# Editing a minibinder against a TetR family regulator

The starting design is a 94-residue, three-helix minibinder set against a TetR family transcriptional regulator from Streptococcus merionis. All structures and outcomes here are computed predictions, untested by experiment.

Target: MNKNSQMSMIKHPNRQARRTQSTIYQAFIDLLAEKNYNDITVQEIIDRADIGRATFYNHYASKDLLLEQLCQELFHHIFRHDSQIGPEEFLRHVFRHFQENQHKIASLLLAQNDYFIRQLTIEIEHDVYPLLVSYYSLDQKDIPEAFLKHFVCSSFISSLEWFLREKTPPEITDLVDYFLKVVV

Starting design: EKRRKELERELFALYRKIRRLAWELIFYGGLGAKEQEFFFKLFKAFEKLVENSDKFSAEELEKLIEIFKEFVEILEEFLKELEEEDEDEEEDED

Here is the predicted structure of the unmutated complex.
């Protein structure tokens, strides 16, 4: 390795920070697959990541920021909606992504973690609820919007929770059909 | 009423974009705990505005949208500057 390459690495401290943050984040994700978020300690994350306590706090003020990072990454991929997609395909996409990521989220969803549920609700209220209202004319049911929005969003979250908890879940196509039969 | 709901949807879309850009800055820039806490406090403030969007008039929503757009522009410029800084240092490697 020549000296210019070593000096270039030293001049890019954000790259080292990104690597350290990725290592910490992965340790957190691994622990989430093993136990409930509330039981995960910073010490366990530090031990799993093989870093010092000061290093952790240089990159994350608390484990709650790791949870916020998880929510942002998860929901960015799940709720990225192309307006050309109909409601059934979008719902299948959402359920599939939660199924694929259940190792990260099962304990948060099933334990009803306040921050996680609030962030998920906001995404559903923005991306799922308006789509269903538009395609199925739900606003024509003579139901106050506040109630309809709450019911649709809570029902979706409950359906997701049931799906992830079920030992022999239905095919996602059937799950979406069941949800729509109840809500629409 | 239709116009207000369209403005509410636009405000939320901008909020989501602000969060995405801020996270790109955090990860791409390797920003530490202090910068992360600043952005999360900012997200919570914007989130409260979005959660209460039904309490704003259409005129007030238009002003909030302008503010959110300015934040998007600032974050995009900052991210672009970080990308240019990395490219310049890579050129120094020969």
């Amino acid at each position: 390795m020549n000296k210019n390459s070593q000096m270039s690495m030293i001049k890019h401290p954000n790259r080292q920070a990104r690597r350290t943050q990725s290592t910490i984040y992965q340790a957190f994700i691994d622990l989430l697959a093993e136990k409930n978020y509330n039981d995960i300690t910073v010490q366990e994350i530090i031990d799993r990541a093989d870093i010092g306590r000061a290093t952790f706090y240089n990159h994350y003020a608390s484990k709650d920021l790791l949870l916020e990072q998880l929510c942002q990454e998860l929901f960015h991929h799940i709720f990225r909606h192309d307006s050309q997609i109909g409601p059934e395909e979008f719902l299948r996409h959402v359920f599939r992504h939660f199924q694929e990521n259940q190792h990260k989220i099962a304990s948060l969803l099933l334990a009803q973690n306040d921050y996680f549920i609030r962030q998920l609700t906001i995404e559903i209220e923005h991306d799922v609820y308006p789509l269903l209202v538009s395609y199925y004319s739900l606003d024509q049911k003579d139901i106050p919007e506040a109630f309809l929005k709450h019911f649709v969003c809570s029902s979706f979250i409950s359906s997701l929770e049931w799906f992830l908890r079920e030992k022999t879940p239905p095919e996602i196509t059937d799950l979406v059909d069941y949800f729509l039969k109840v809500v629409v | 009423e239709k116009r207000r709901k369209e403005l509410e949807r636009e405000l939320f879309a901008l909020y989501r974009k602000i969060r995405r850009l801020a996270w790109e800055l955090i990860f791409y820039g390797g920003l530490g705990a202090k910068e992360q806490e600043f952005f999360f406090k900012l997200f919570k403030a914007f989130e409260k505005l979005v959660e209460n969007s039904d309490k704003f008039s259409a005129e007030e929503l238009e002003k909030l949208i302008e503010i959110f757009k300015e934040f998007v522009e600032i974050l995009e410029e900052f991210l672009k500057e970080l990308e240019e800084e990395d490219e310049d240092e890579e050129e120094d490697e020969d």

Binder helix 1 lays F12 on target I122 and H126, pairs R16 with target E123 and D127, and rests W23 near target Q72. Helix 2 runs from target H59, past L65, to R118. The acidic end of helix 3 lies near target H12. Each variant is compared with the reference, the best design so far.

## 1. W23→A + Y28→L

W23 lies against target E68, Q69 and Q72, and the backbone of Y28 hydrogen-bonds to target R18. Predicted affinity after these edits stands level with that of the reference, which stays.

A23 retains only target Q72, and L28 makes glancing contacts. The binder shifts and its R19 pairs with target E68, perhaps offsetting the losses.

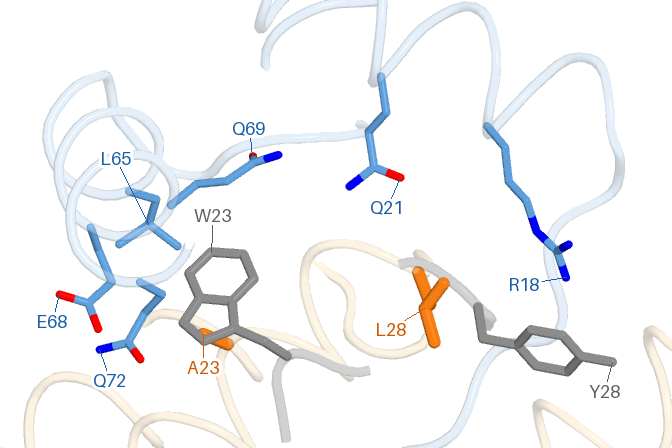
W23→A + Y28→L near target R18, Q21, E68 and Q72, with old side chains gray, new ones orange and target residues blue. Here and below, any dashes link polar atoms that lie close in one sampled model; the discussion ignores those that don't recur across predictions.

## 2. E47→M + E90→Y

E47 forms a salt bridge with target R118 and a hydrogen bond with target Q119; E90 pairs with target R15. The thing to know about these edits is that they strengthen the modelled interaction, so both carry forward.

In a shifted pose, M47 nestles among target Y115, R118, Q119 and I122, while Y90 finds no lasting partner. Flexible, nonpolar methionine probably suits the ring and carbon chains of this patch, though its effect is not isolated.

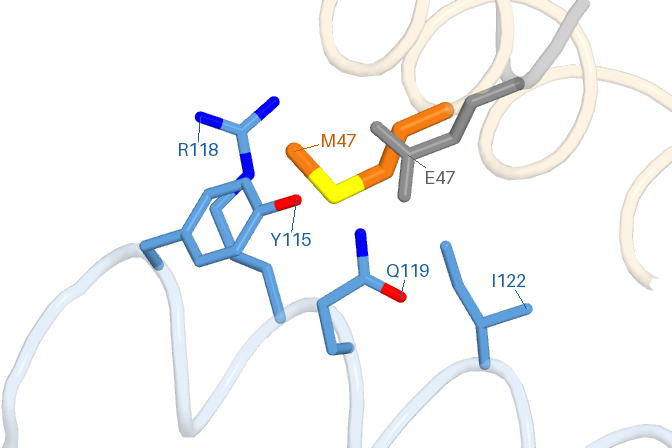
E47→M beside target Y115, R118, Q119 and I122.

## 3. E77→Y + D86→S

In helix 3, E77 has no regular target partner, and D86 hydrogen-bonds to target H12. This variant's affinity is estimated to be close to the reference's, and neither edit is kept.

S86 touches target H12 without the hydrogen bond, suggesting that bond matters little. Y77 remains unengaged.

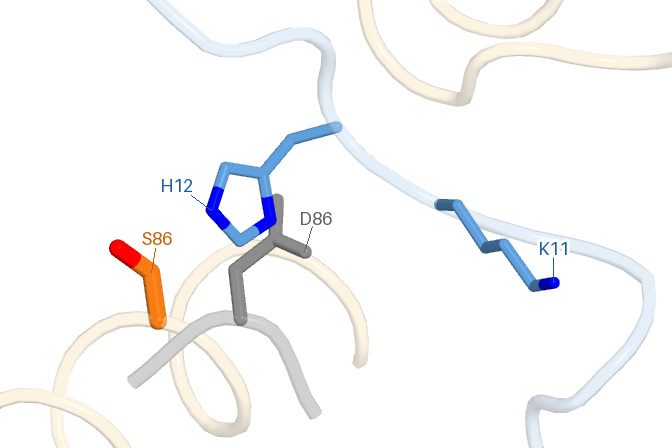
D86→S beside target K11 and H12.

## 4. R16→Q + F43→H

R16 touches target F79 and bridges to target E123 and D127, while F43 leans on target E68. Following these edits, the binder is predicted to bind more weakly, and the reference stands.

Q16 only grazes target E123, and H43 hydrogen-bonds to target Y115. Removing a positive charge beside two acids is a plausible cost, although H43 may contribute.

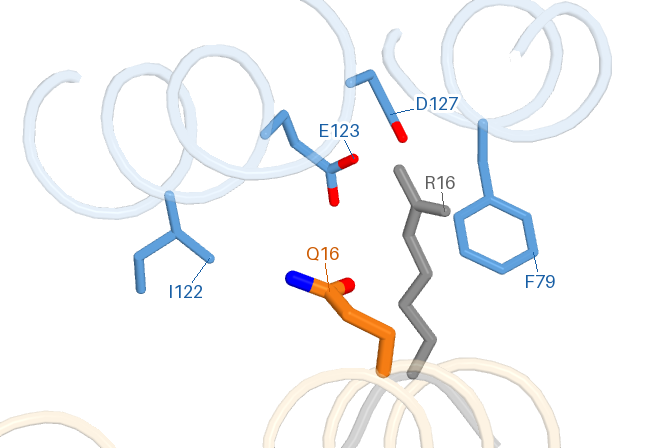
R16→Q beside target F79, E123 and D127.

## 5. W23→L + E73→K

W23 now spreads over target Y60, L65, E68, Q69 and Q72; the binder's E73 makes no stable contact. Computed affinity stands above the reference's, making this the new reference.

The pose shifts, L23 keeps target E68 and Q72, and the binder's Y15 reaches target I122. A smaller side chain may let helix 1 settle better, but K73, still without a partner, could act through overall charge.

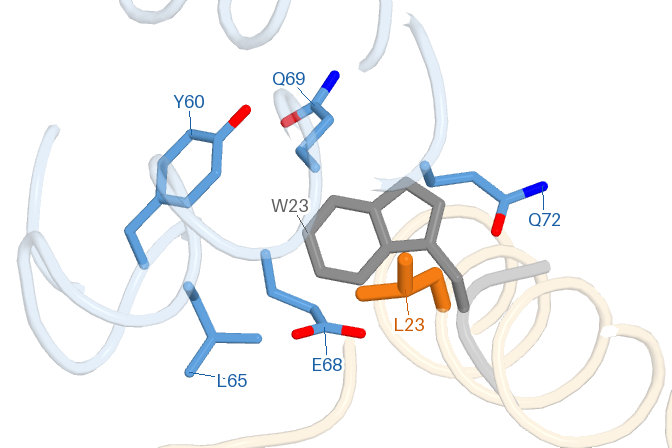
W23→L beside target Y60, L65, E68, Q69 and Q72.

## 6. R16→M + F40→I

R16 pairs with target E123 and D127, and F40 covers target D64, L65 and Y115. These edits greatly weaken the predicted interaction and are dropped.

The binder adopts a different pose, with M16 on target I122, E123 and H126, and I40 on target L65 alone. Nonpolar contact apparently cannot replace the salt bridges, though losing the ring at 40 may also matter.

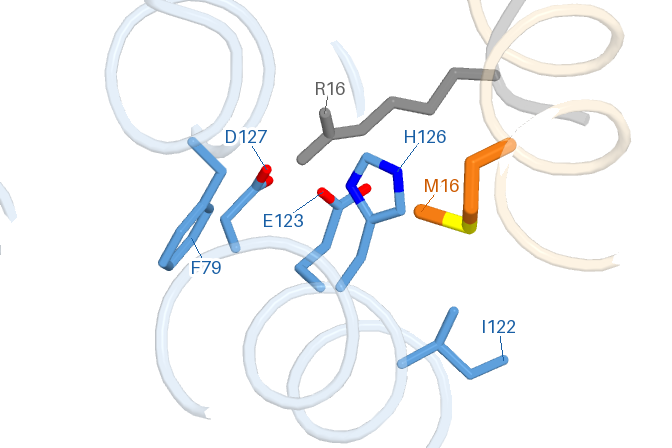
R16→M beside target I122, E123, H126 and D127.

## 7. M47→A + E93→D

M47 sits against target Y115, R118 and Q119, and E93 against target K11. This variant's affinity is estimated to be far lower than that of the reference, which stays.

A47 loses hold of the target, and D93 touches target M9. Alanine is probably too short for the patch methionine fills, although the tail edit could share the cost.

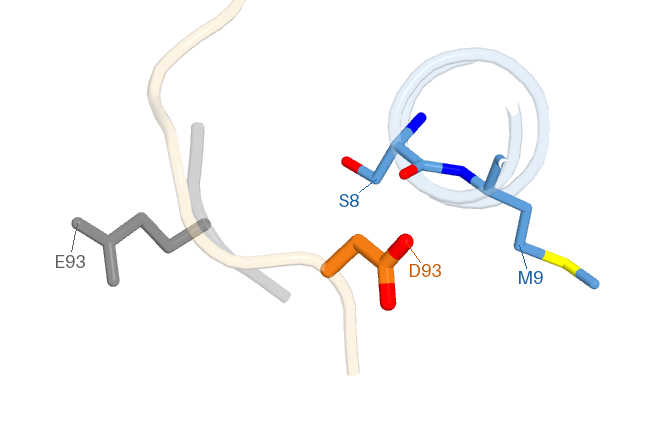
E93→D near target S8 and M9, with the old binder laid onto the new pose.

## 8. R19→W + F40→N

R19 bridges to target E68 and E123 and hydrogen-bonds to target Q119; F40 rests on target D64, L65 and Y115. Following these edits, the binder is expected to bind more weakly, so neither is kept.

In a shifted pose, W19 lies across target C71, Q72, F75 and Q119, while N40 merely brushes target E68. Tryptophan's broad surface seems not to repay the lost charge pairs and phenylalanine packing.

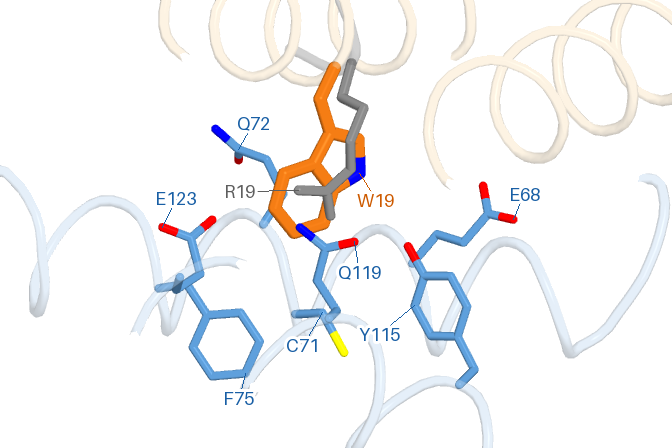
R19→W beside target E68, C71, Q72, F75, Q119 and E123.

## 9. E89→I + D94→R

E89 skims target P13, and the terminal D94 has no settled contact. Predicted affinity stands below the reference's, and the edits are discarded.

I89 meets target H12, and R94 stays free. The pose shifts, and the binder's R19 loses its bridge to target E123. That may explain the decline, which the local contacts do not.

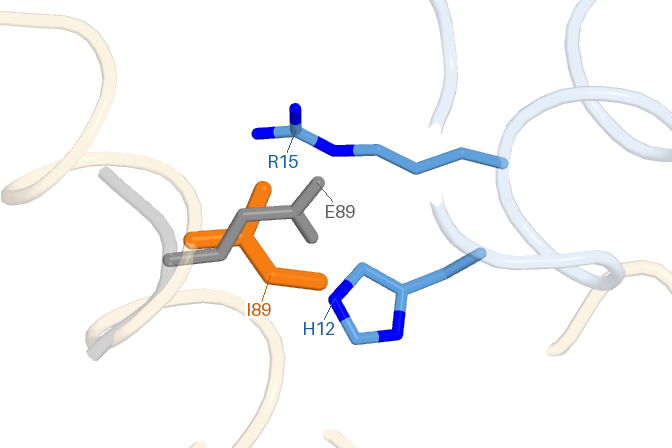
E89→I near target H12 and R15, with the old binder overlaid on the new pose.

## 10. Q36→R + D92→N

Q36 hydrogen-bonds to the target backbone at H59 and A61 and touches target Y60; D92 is unengaged. Together these edits sharply weaken the modelled interaction, so the reference holds.

R36 keeps only target H59, N92 remains free, and the binder shifts. Glutamine's amide both donates and accepts hydrogen bonds, which likely suits this backbone better than the longer, donor-only arginine side chain.

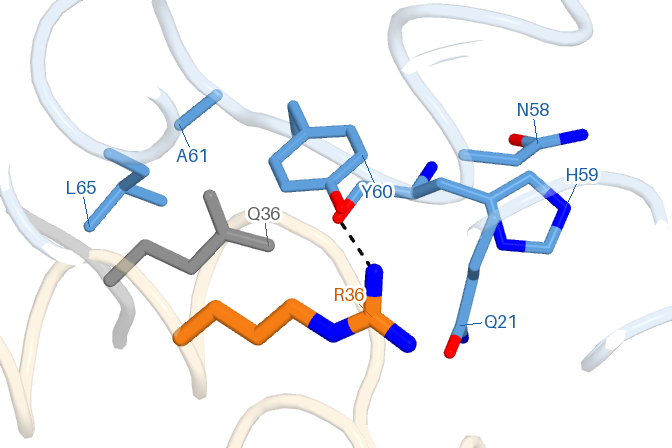
Q36→R beside target H59, Y60 and A61.

## 11. K5→A + R19→H

K5 pairs with target E145, and R19 links target E68, Q119 and E123. This variant's estimated affinity is much lower than the reference's, and it is set aside.

The pose shifts, A5 loses contact, and H19 makes just a hydrogen bond to target E68. Both edits remove positive charge facing target acids, a likely cause that cannot be divided between them.

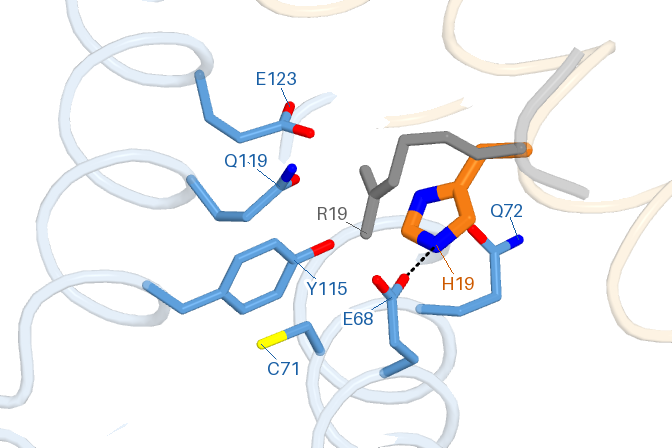
R19→H beside target E68, Q119 and E123.

## 12. E91→I + D94→K

Neither E91 nor D94 holds on to the target. Following these edits, the binder is predicted to bind about as strongly as before, and the reference is unchanged.

The replacements also stay free, suggesting these tail positions contribute little.

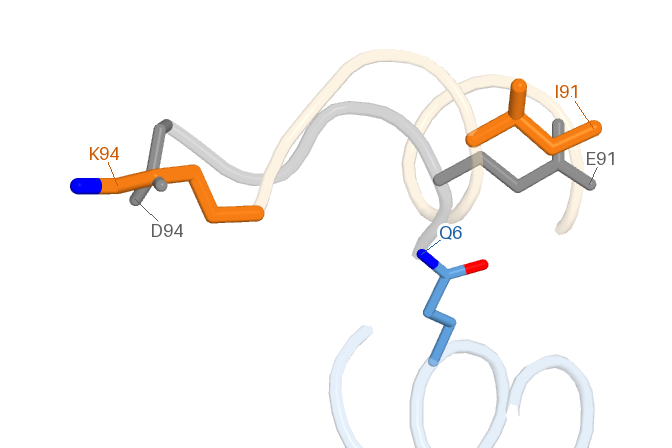
E91→I + D94→K near target Q6, with the old binder laid onto the new pose.

## 13. Y15→T + E93→T

Y15 hydrogen-bonds to target Q119 and leans on target I122; E93 touches target K11. Computed affinity falls far below the reference's, and both edits are dropped.

In the shifted pose, T15 has no lasting contact and T93 grazes target R15. Threonine probably lacks tyrosine's reach. However, both variants that replace E93 fare badly, so that position may matter too.

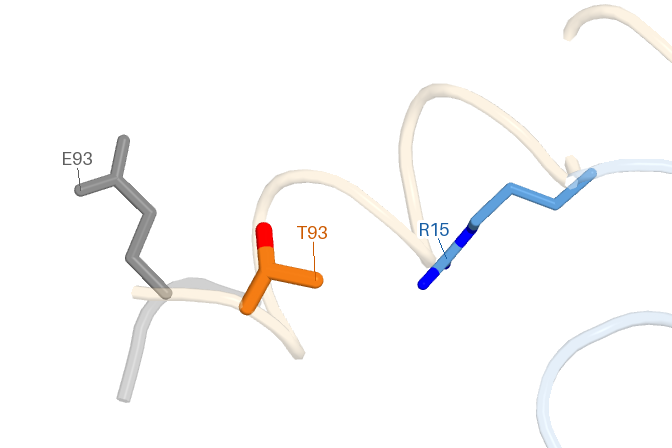
E93→T near target R15, with the old binder overlaid on the new pose.

## 14. A13→L + R16→K

A13 has no regular target contact, while R16 bridges to target E123 and D127. These edits strengthen the predicted interaction and enter the reference.

K16 keeps the bridge to target E123, and as the pose shifts, the binder's R9 engages target D127 and the H126 backbone. Unlike glutamine or methionine, lysine preserves the charge this site seems to need. L13 remains unengaged but could help indirectly.

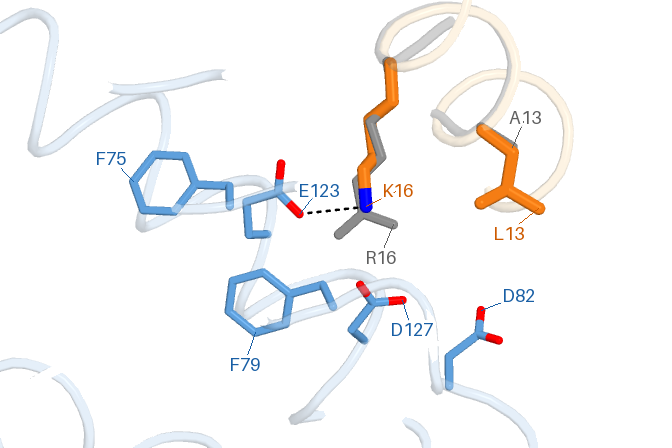
A13→L + R16→K near target F75, F79, E123 and D127.

## 15. Y28→K + G30→A + K44→R

Y28 rests on target R18, loop residue G30 brushes target I10, K11 and P13, and K44 skims target Y115. This variant's affinity is estimated to be higher than the reference's, and all three edits carry forward.

A30 makes a backbone-to-backbone hydrogen bond with target K11, R44 pairs with target E68, and K28 touches only lightly. The binder shifts, breaking the bridges from its K16 to target E123 and its R19 to target E68. The new contacts plausibly outweigh these losses.

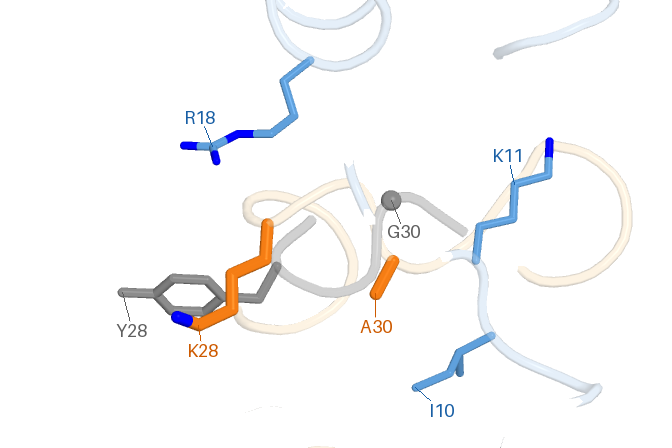
Y28→K + G30→A near target I10, K11 and R18, with the old binder laid onto the new pose.

## 16. F12→L + L23→F + F27→Y

F12 covers target I122, E123, H126 and D127; L23 meets target E73 and H76; F27 meets target Y25 and E73. Following these edits, the binder is predicted to bind far more weakly, and none is kept.

The pose shifts: L12 keeps only target I122 and H126, F23 moves to target Q69, and Y27 scarcely reaches target R18 and Q21. Poorer fit along helix 1 is a likely cause, with no single edit isolated.

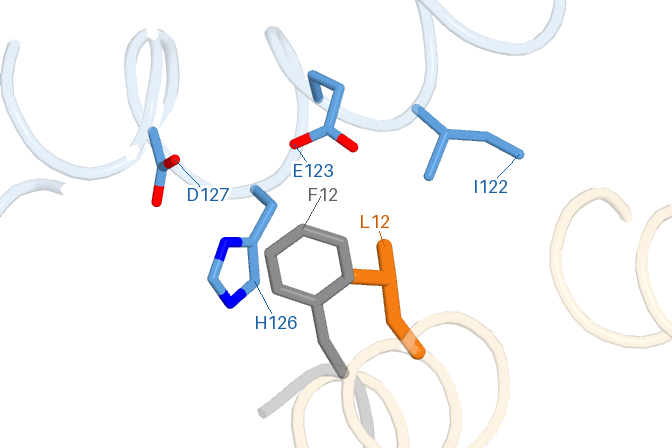
F12→L beside target I122, E123, H126 and D127.

## The resulting design and what the target wants

Variant 15 is the overall best, predicted to bind far better than the start, with a confidently modelled interface. It carries A13→L + R16→K + W23→L + Y28→K + G30→A + K44→R + E47→M + E73→K + E90→Y.

Final design: EKRRKELERELFLLYKKIRRLALELIFKGALGAKEQEFFFKLFRAFMKLVENSDKFSAEELEKLIEIFKEFVKILEEFLKELEEEDEDEYEDED

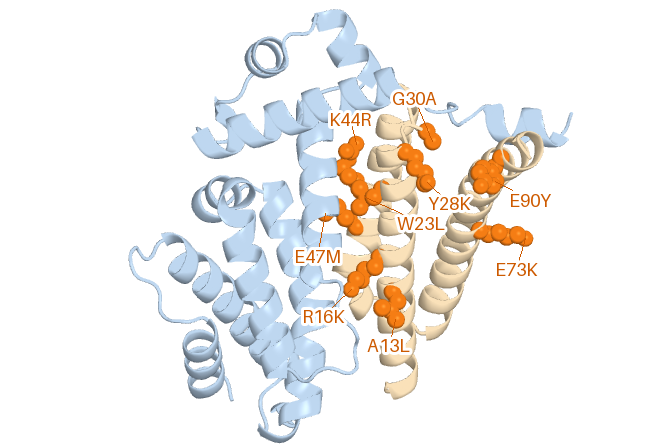
The final complex, with the target pale blue, the binder pale orange and side chains that differ from the start as orange spheres.

The predictions favor positive side chains at binder positions 5, 9, 16, 19 and 44, facing target E145, D127, E123 and E68. They favor methionine at 47 against the target patch from Y115 to I122, aromatic rings at 12, 15, 27 and 40, leucine at 23, and glutamine at 36, although Q36 is not among the final contacts.

Because edits come in groups, each preference is an inference. The predictions argue against neutralizing binder positions 16 or 19, shrinking 12, 15, 40 or 47, and placing a bulky ring at 23. Tail positions 91 and 94 appear to offer little, while 89 and 93 call for caution.